A lysine, long, flexible and positively charged, stands beside a patch of leucines, methionines and tyrosines on the target, a largely helical importin N-terminal domain-containing protein from green plants. The binder is a nanobody. All structures and binding changes here are computational predictions, not laboratory observations.

Target: MESLAQLEALCERLYNSQNSIERAHAERTLKCFLTNADYISQCQYILDNASSPYALMMASSSLLKQVTDQSLPLQLRLDIRNILVACR

Starting nanobody: QVQLQESGGGLVQAGGSLRLSCAASGSSISDYELGWYRQAPGKQRELVAHSVSENLTVYADSVKGRFTISRDNAKNTVYLQMNSLKPEDTAVYYCNAMDLYSYLGGEMYWGQGTQVTVSS

Co-folded model of the target and the binder:
Amino acid sequence: MESLAQLEALCERLYNSQNSIERAHAERTLKCFLTNADYISQCQYILDNASSPYALMMASSSLLKQVTDQSLPLQLRLDIRNILVACR
Amino acid sequence: QVQLQESGGGLVQAGGSLRLSCAASGSSISDYELGWYRQAPGKQRELVAHSVSENLTVYADSVKGRFTISRDNAKNTVYLQMNSLKPEDTAVYYCNAMDLYSYLGGEMYWGQGTQVTVSS
């Protein structure tokens, strides 16, 4: 996991930067971190530990989109749904 | 594609309440994540509230417990209920909609803003 502070800064740029190049860079960087086998654990860690609302937005939105992706195994989709139910 | 228009801003005393409305046209709000941002003079715009879905919301720490985002799909409208207002809440408030089809990011749509002024 990249440091939480680095992740929070990327999420703020993703949602709140007025510079489209900066937003696109943040999106690409975050996609690299969130496409590996630890994706759900990383998002849960963010939900449990981040103080930045932008990081909470990113993790919640990412998990919600995964829950609707029927190409994923059913048990994985249920596990994600349980994480989102517990989300603040 | 979606067009957003805020209303309900105004002048209110500290401790008071206001409800902001954001009317959407061109698309259904059910297809979007929805949010409210604010920008005070001389400061960066900041998130206030974000609704990932009807039951999944995120708030800035400074407004938790005082502000509530909500949706009315039948009226295609998003609300921000603001209670226990403080002078620090003075800002232009912007409604935001984000496309649901992308894992990260997507097209963002913004309203024109409505002024909220909280007097001490």

Numbering runs sequentially along each chain, without an antibody scheme. At the start, the nanobody's framework and CDR2 loop lie against target P53 to L64, while CDR3 reaches target Y15, K31 and K65. Each round mutates the best design so far and is compared with it.

Q: What happens with S to P at position 53 and Y to N at position 103?

A: Predicted binding is reduced, so both are dropped. In CDR2, proline grazes target L64 just as serine does. In CDR3, the backbone hydrogen bond from position 103 to target K65 is lost. That may contribute, but the mutations are not tested separately.

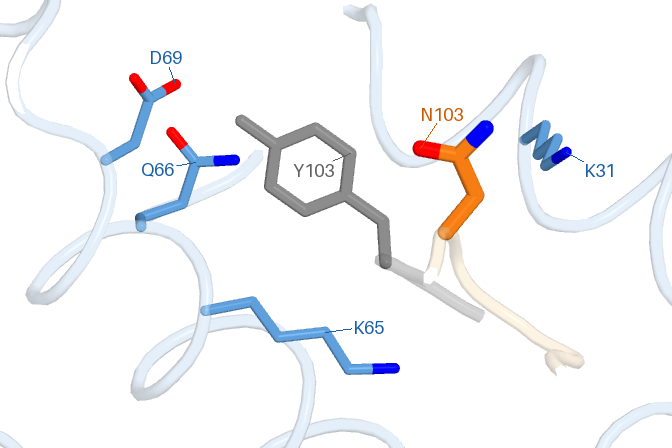
Y to N at position 103 near target K31, K65, Q66 and D69, with the old side chain gray, the new one orange and target residues blue. Dashes in these pictures mark polar contacts in a single prediction; only those that persist from model to model count as bonds in the text.

Q: How does V to P at position 52 fare?

A: It is predicted to be harmful and is discarded. The CDR2 valine packs against target S60, S61 and L64, whereas the proline variant cannot be placed reliably. Proline's rigid ring may distort the loop.

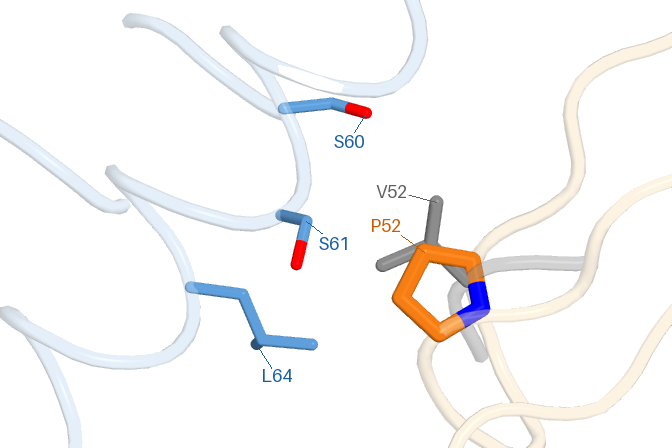
V to P at position 52, with target S60, S61 and L64.

Q: What about M to N at position 98?

A: Predicted binding is improved, and the mutation is kept. The CDR3 methionine rests on target Y15, which the shorter, polar asparagine only brushes. The nanobody shifts: its N55 backbone hydrogen-bonds to target R88, L100 meets target L14, and Y101 meets target K65. Meanwhile S102 loses its bond to target K65, and L104 leaves target L34. The benefit probably comes from this repositioning.

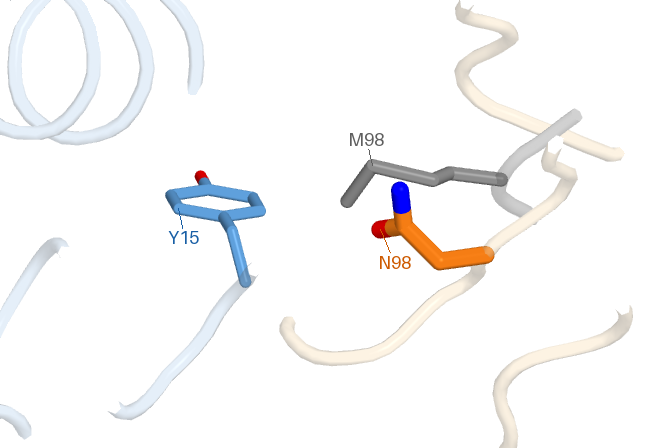
M to N at position 98, beside target Y15.

Q: What follows from E to I at position 33, H to L at 50 and M to I at 108?

A: Predicted binding is much weaker, and none is retained. Beforehand, E33 in CDR1 hydrogen-bonds to target S61, H50 in CDR2 packs against target M57, and M108 in CDR3 against target Y15. Afterwards, the pose is uncertain. Isoleucine cannot replace glutamate's side-chain hydrogen bond, although any of the three could be responsible.

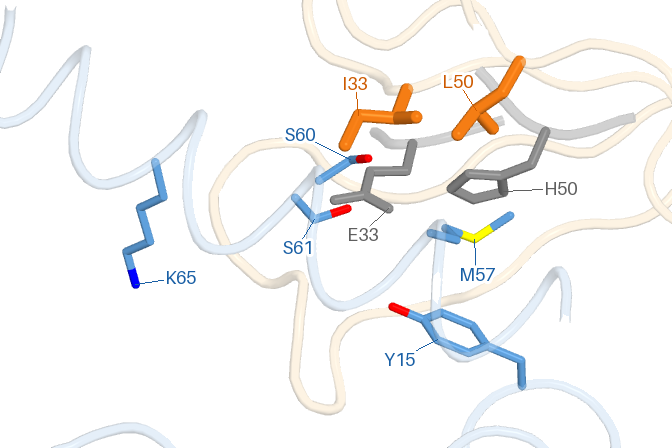
E to I at position 33 and H to L at 50, with target Y15, M57, S61 and K65.

Q: How do S to G at position 53 and L to V at 100 perform?

A: The pair is predicted to be very harmful and is dropped. Valine preserves leucine's packing on target L14 and Y15. Glycine loses the faint touch on target L64, and neighbouring V52 leaves target S61. Such small changes hardly explain so large a decline.

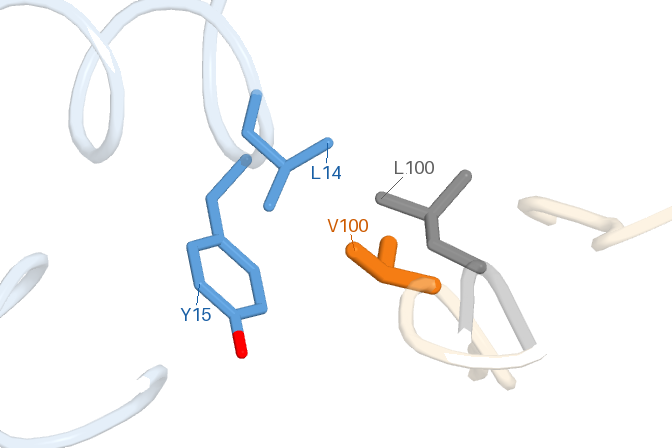
L to V at position 100, with target L14 and Y15.

Q: What does Y to M at position 101 do?

A: Predicted binding is essentially unchanged, so tyrosine stays. It packs against target L14, M58 and K65, with a backbone bond to the last. Methionine instead meets target L14, E27, L30 and K31, bonding to E27 through its backbone. The nanobody's S102 and G106 add backbone bonds to target K31 and E27, respectively. CDR3 seems to have comparable alternative arrangements.

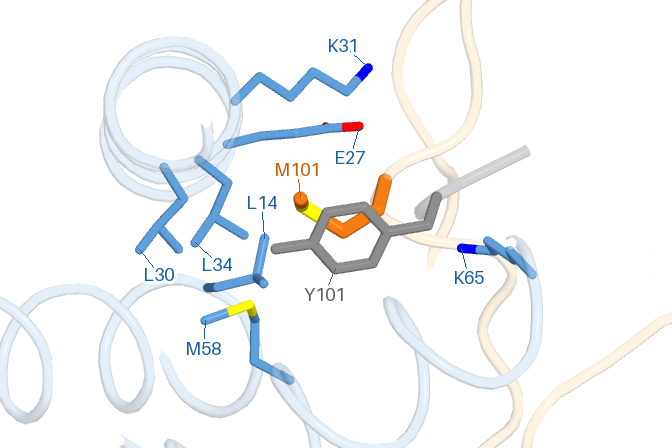
Y to M at position 101, with target L14, E27, K31, M58 and K65.

Q: What comes of H to T at position 50, N to S at 55 and L to A at 56?

A: Predicted binding is sharply reduced, and the set is discarded. The original CDR2 residues contact target M57, R88 and the S60, L64 and L84 patch, respectively. The variant has no dependable pose. Shrinking all three may leave too little surface against the target.

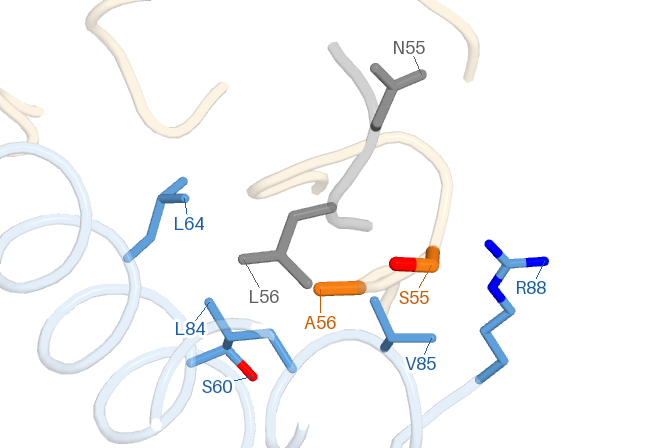
L to A at position 56 and N to S at 55, with target S60, L64, L84 and R88.

Q: And S to A at position 53?

A: This is predicted to be harmless, but brings no gain and is not kept. Both side chains only skim target L64, suggesting that the serine hydroxyl matters little. The N55 backbone bond to target R88 disappears without evident cost.

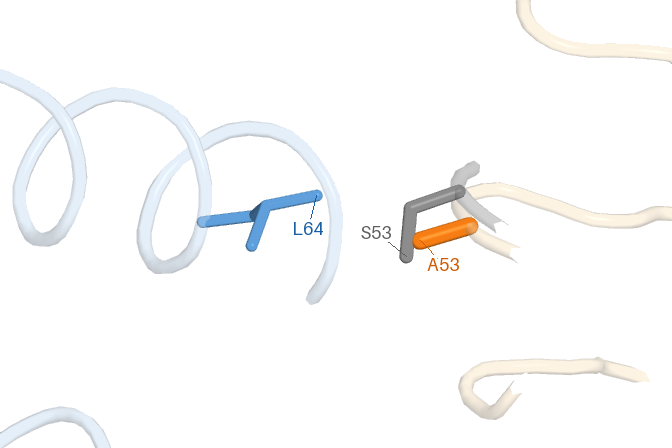
S to A at position 53, near target L64.

Q: What is the effect of L to A at position 100 with G to V at 105?

A: Predicted binding is stronger, and both are carried forward. Alanine gives up leucine's packing on target L14 and Y15, and valine takes it over from a position where glycine had no steady contact. The nanobody's L104 gains target E27 and M58, and S102 regains its backbone bond to target K65, while Y101 leaves that lysine. The patch may be easier to cover from position 105, though neither mutation is tested alone.

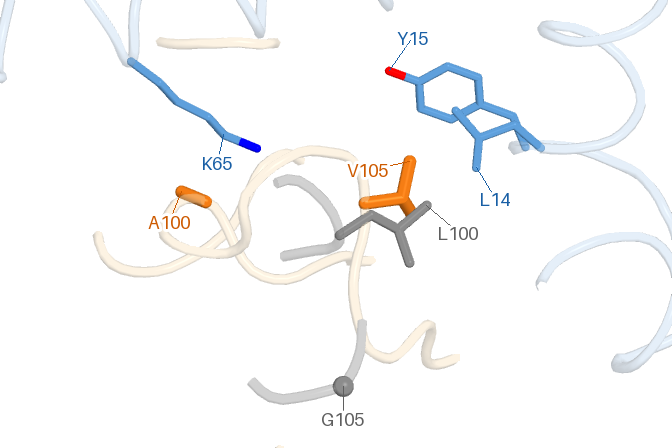
L to A at position 100 and G to V at 105, with target L14, Y15 and K65, the old binder overlaid on the new pose.

Q: What happens with H to P at position 50, Y to G at 103 and L to K at 104?

A: Predicted binding is far weaker, and all are dropped. H50 originally meets target M57, Y103 contacts target K31 and the L34 backbone, and L104 packs against target E27, K31 and M58. No trustworthy pose remains. Proline could disturb the fold, and lysine may be ill suited near target K31.

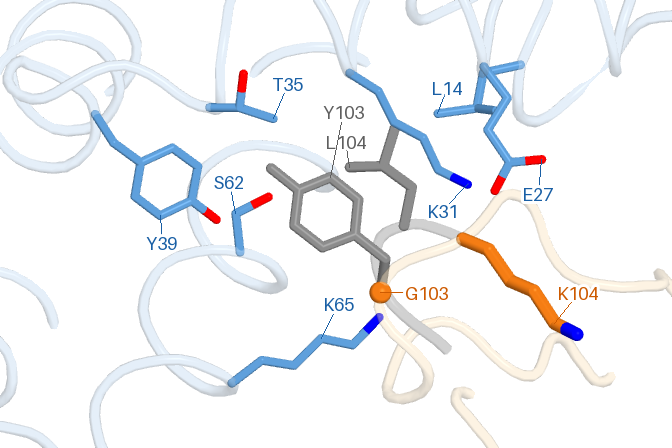
L to K at position 104 and Y to G at 103, overlaid on the earlier pose, with target E27, K31 and K65.

Q: How about L to P at position 56, Y to F at 59 and L to A at 104?

A: The trio is predicted to be very harmful and is discarded. Y59 in CDR2 scarcely reaches target P53, but L56 covers target S60 and L64, and L104 helps seat CDR3. The variant's placement is unreliable, plausibly because both leucines are gone.

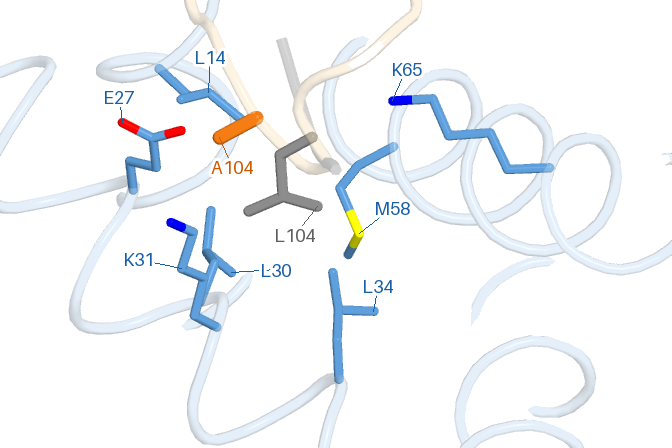
L to A at position 104, with target L14, E27, K31, M58 and K65.

Q: What does L to I at position 56 do?

A: Predicted binding is about the same, so leucine stays. Isoleucine keeps target L64 and trades target S60 for L84, while the nanobody's L104 picks up target L14. A similarly sized hydrophobic side chain apparently serves equally well.

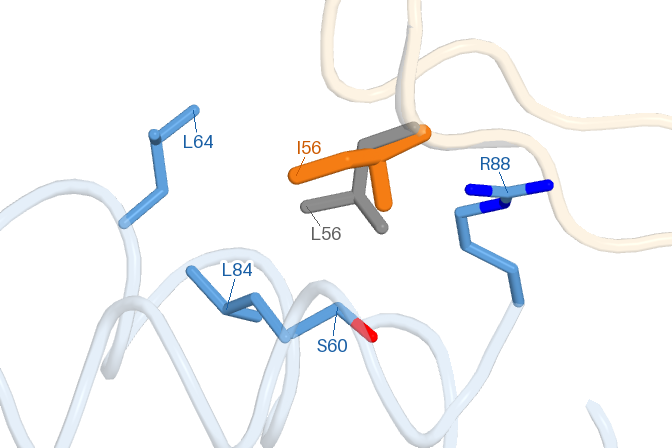
L to I at position 56, with target S60, L64 and L84.

Q: What follows from S to F at position 53, Y to A at 59 and L to S at 104?

A: Predicted binding is greatly reduced, and none is kept. Phenylalanine packs against target L64, and alanine loses the slight touch on target P53. Serine replaces leucine's contacts with only a backbone bond to target E27. Y103 moves onto target E27, M58 and S62, while V105 leaves target L14 and Y15. Lost hydrophobic packing by CDR3 is a likely contributor.

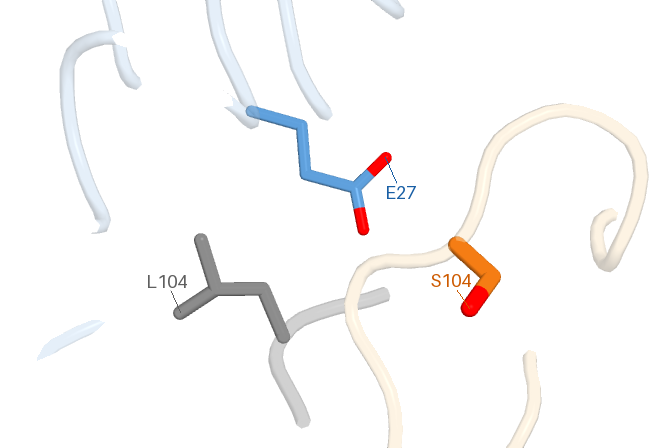
L to S at position 104, with target E27, the old binder overlaid on the new pose.

Q: How does Y to I at position 59 fare?

A: It is predicted to be harmless, though it is not adopted. Tyrosine only grazes target P53 and isoleucine makes no lasting contact, so this position seems peripheral.

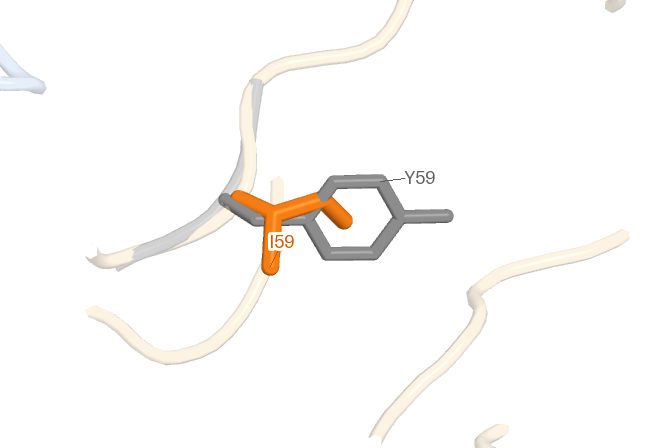
Y to I at position 59, with no target residue close enough to draw.

Q: What about L to I at position 56, S to K at 102 and Y to G at 103?

A: Predicted binding is effectively unchanged, and the set is left behind. Isoleucine again meets target L64 and L84. Position 102 loses its backbone bond to target K65, but G103 and A100 form their own. Position 103 leaves target K31 and L34, and L104 swaps target M58 for L14 and bonds to target E27. The lysine seems to accept varied backbone partners.

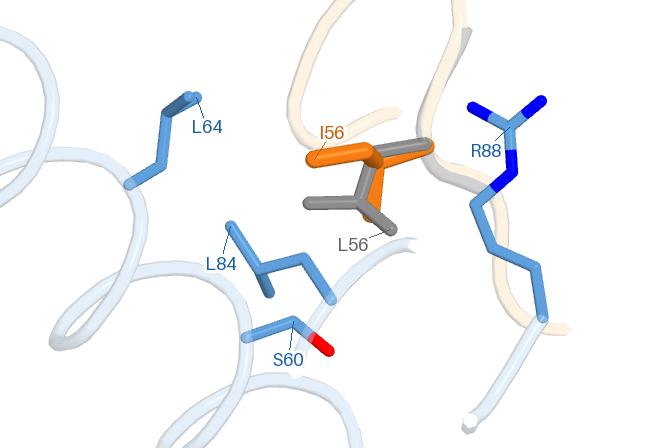
L to I at position 56, with target S60, L64, L84 and R88.

Q: What comes of A to Y at position 100, S to Y at 102 and L to I at 104?

A: Predicted binding is weaker, so all are dropped. Y100 packs against target K65, which alanine only brushes, but positions 102 and 104 lose their backbone bonds to it. Isoleucine keeps target E27 and K31 yet misses M58. The added bulk may not make up for these losses.

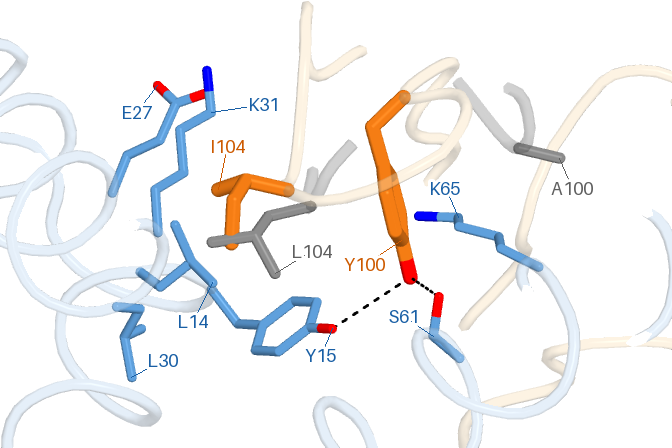
L to I at position 104 and A to Y at 100, with target E27, K31 and K65.

Q: What happens with H to Y at position 50, Y to R at 101 and Y to R at 103?

A: The combination is predicted to be helpful and is kept. Y50 packs against target M57 as histidine does. R101 brushes target K65, where tyrosine had no steady contact, and R103 trades target K31 and L34 for light touches on E27 and K65. The nanobody's E33 gains a salt bridge to target K65, and framework Y37 bonds to the target Y15 backbone. A100 replaces S102 and L104 as the lysine's backbone partner. The gain looks indirect and cannot be assigned to one mutation.

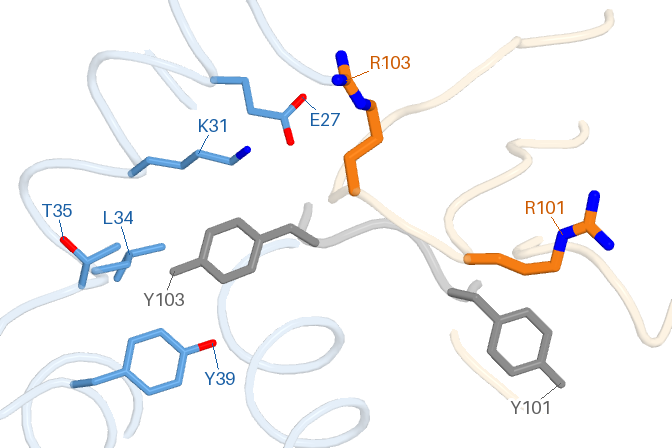
Y to R at positions 103 and 101, with target E27, K31 and L34.

This last design is the best overall, with a confidently modelled interface and much stronger predicted binding than the start. It carries Y50, N98, A100, R101, R103 and V105.

Final nanobody: QVQLQESGGGLVQAGGSLRLSCAASGSSISDYELGWYRQAPGKQRELVAYSVSENLTVYADSVKGRFTISRDNAKNTVYLQMNSLKPEDTAVYYCNANDARSRLVGEMYWGQGTQVTVSS

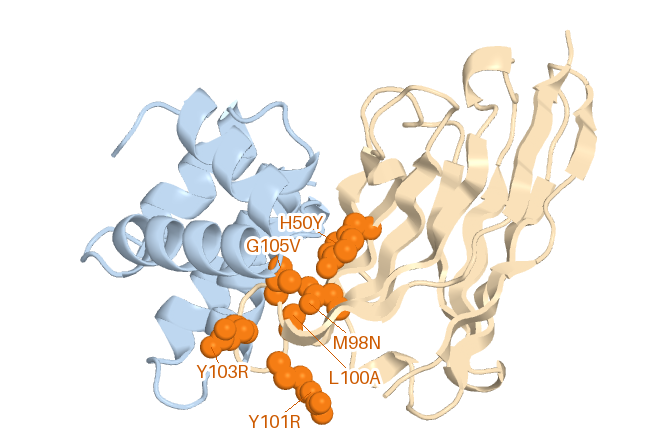
The final complex, with the target pale blue, the nanobody pale orange and side chains that differ from the start as orange spheres.

The predictions favor hydrophobic cover for target L14, Y15 and M58, supplied by nanobody L104, V105 and M108. Along target P53 to L64, they favor nonpolar L47, V52 and V58, an aromatic ring at 50, and leucine or isoleucine at 56. Polar groups complete the modelled interface: nanobody E33 pairs with target S61 and K65, the CDR3 backbone also bonds to K65, and framework Y37 and R45 engage target Y15 and N16. The framework contacts and V58 are never tested by mutation.

Nanobody positions 59, 101 and 103 tolerate some variety, and asparagine is preferred to methionine at 98. The predictions argue against proline at 52. They also discourage removing E33, shrinking 50 or 56, or replacing L104, although those warnings rest only on combined mutations.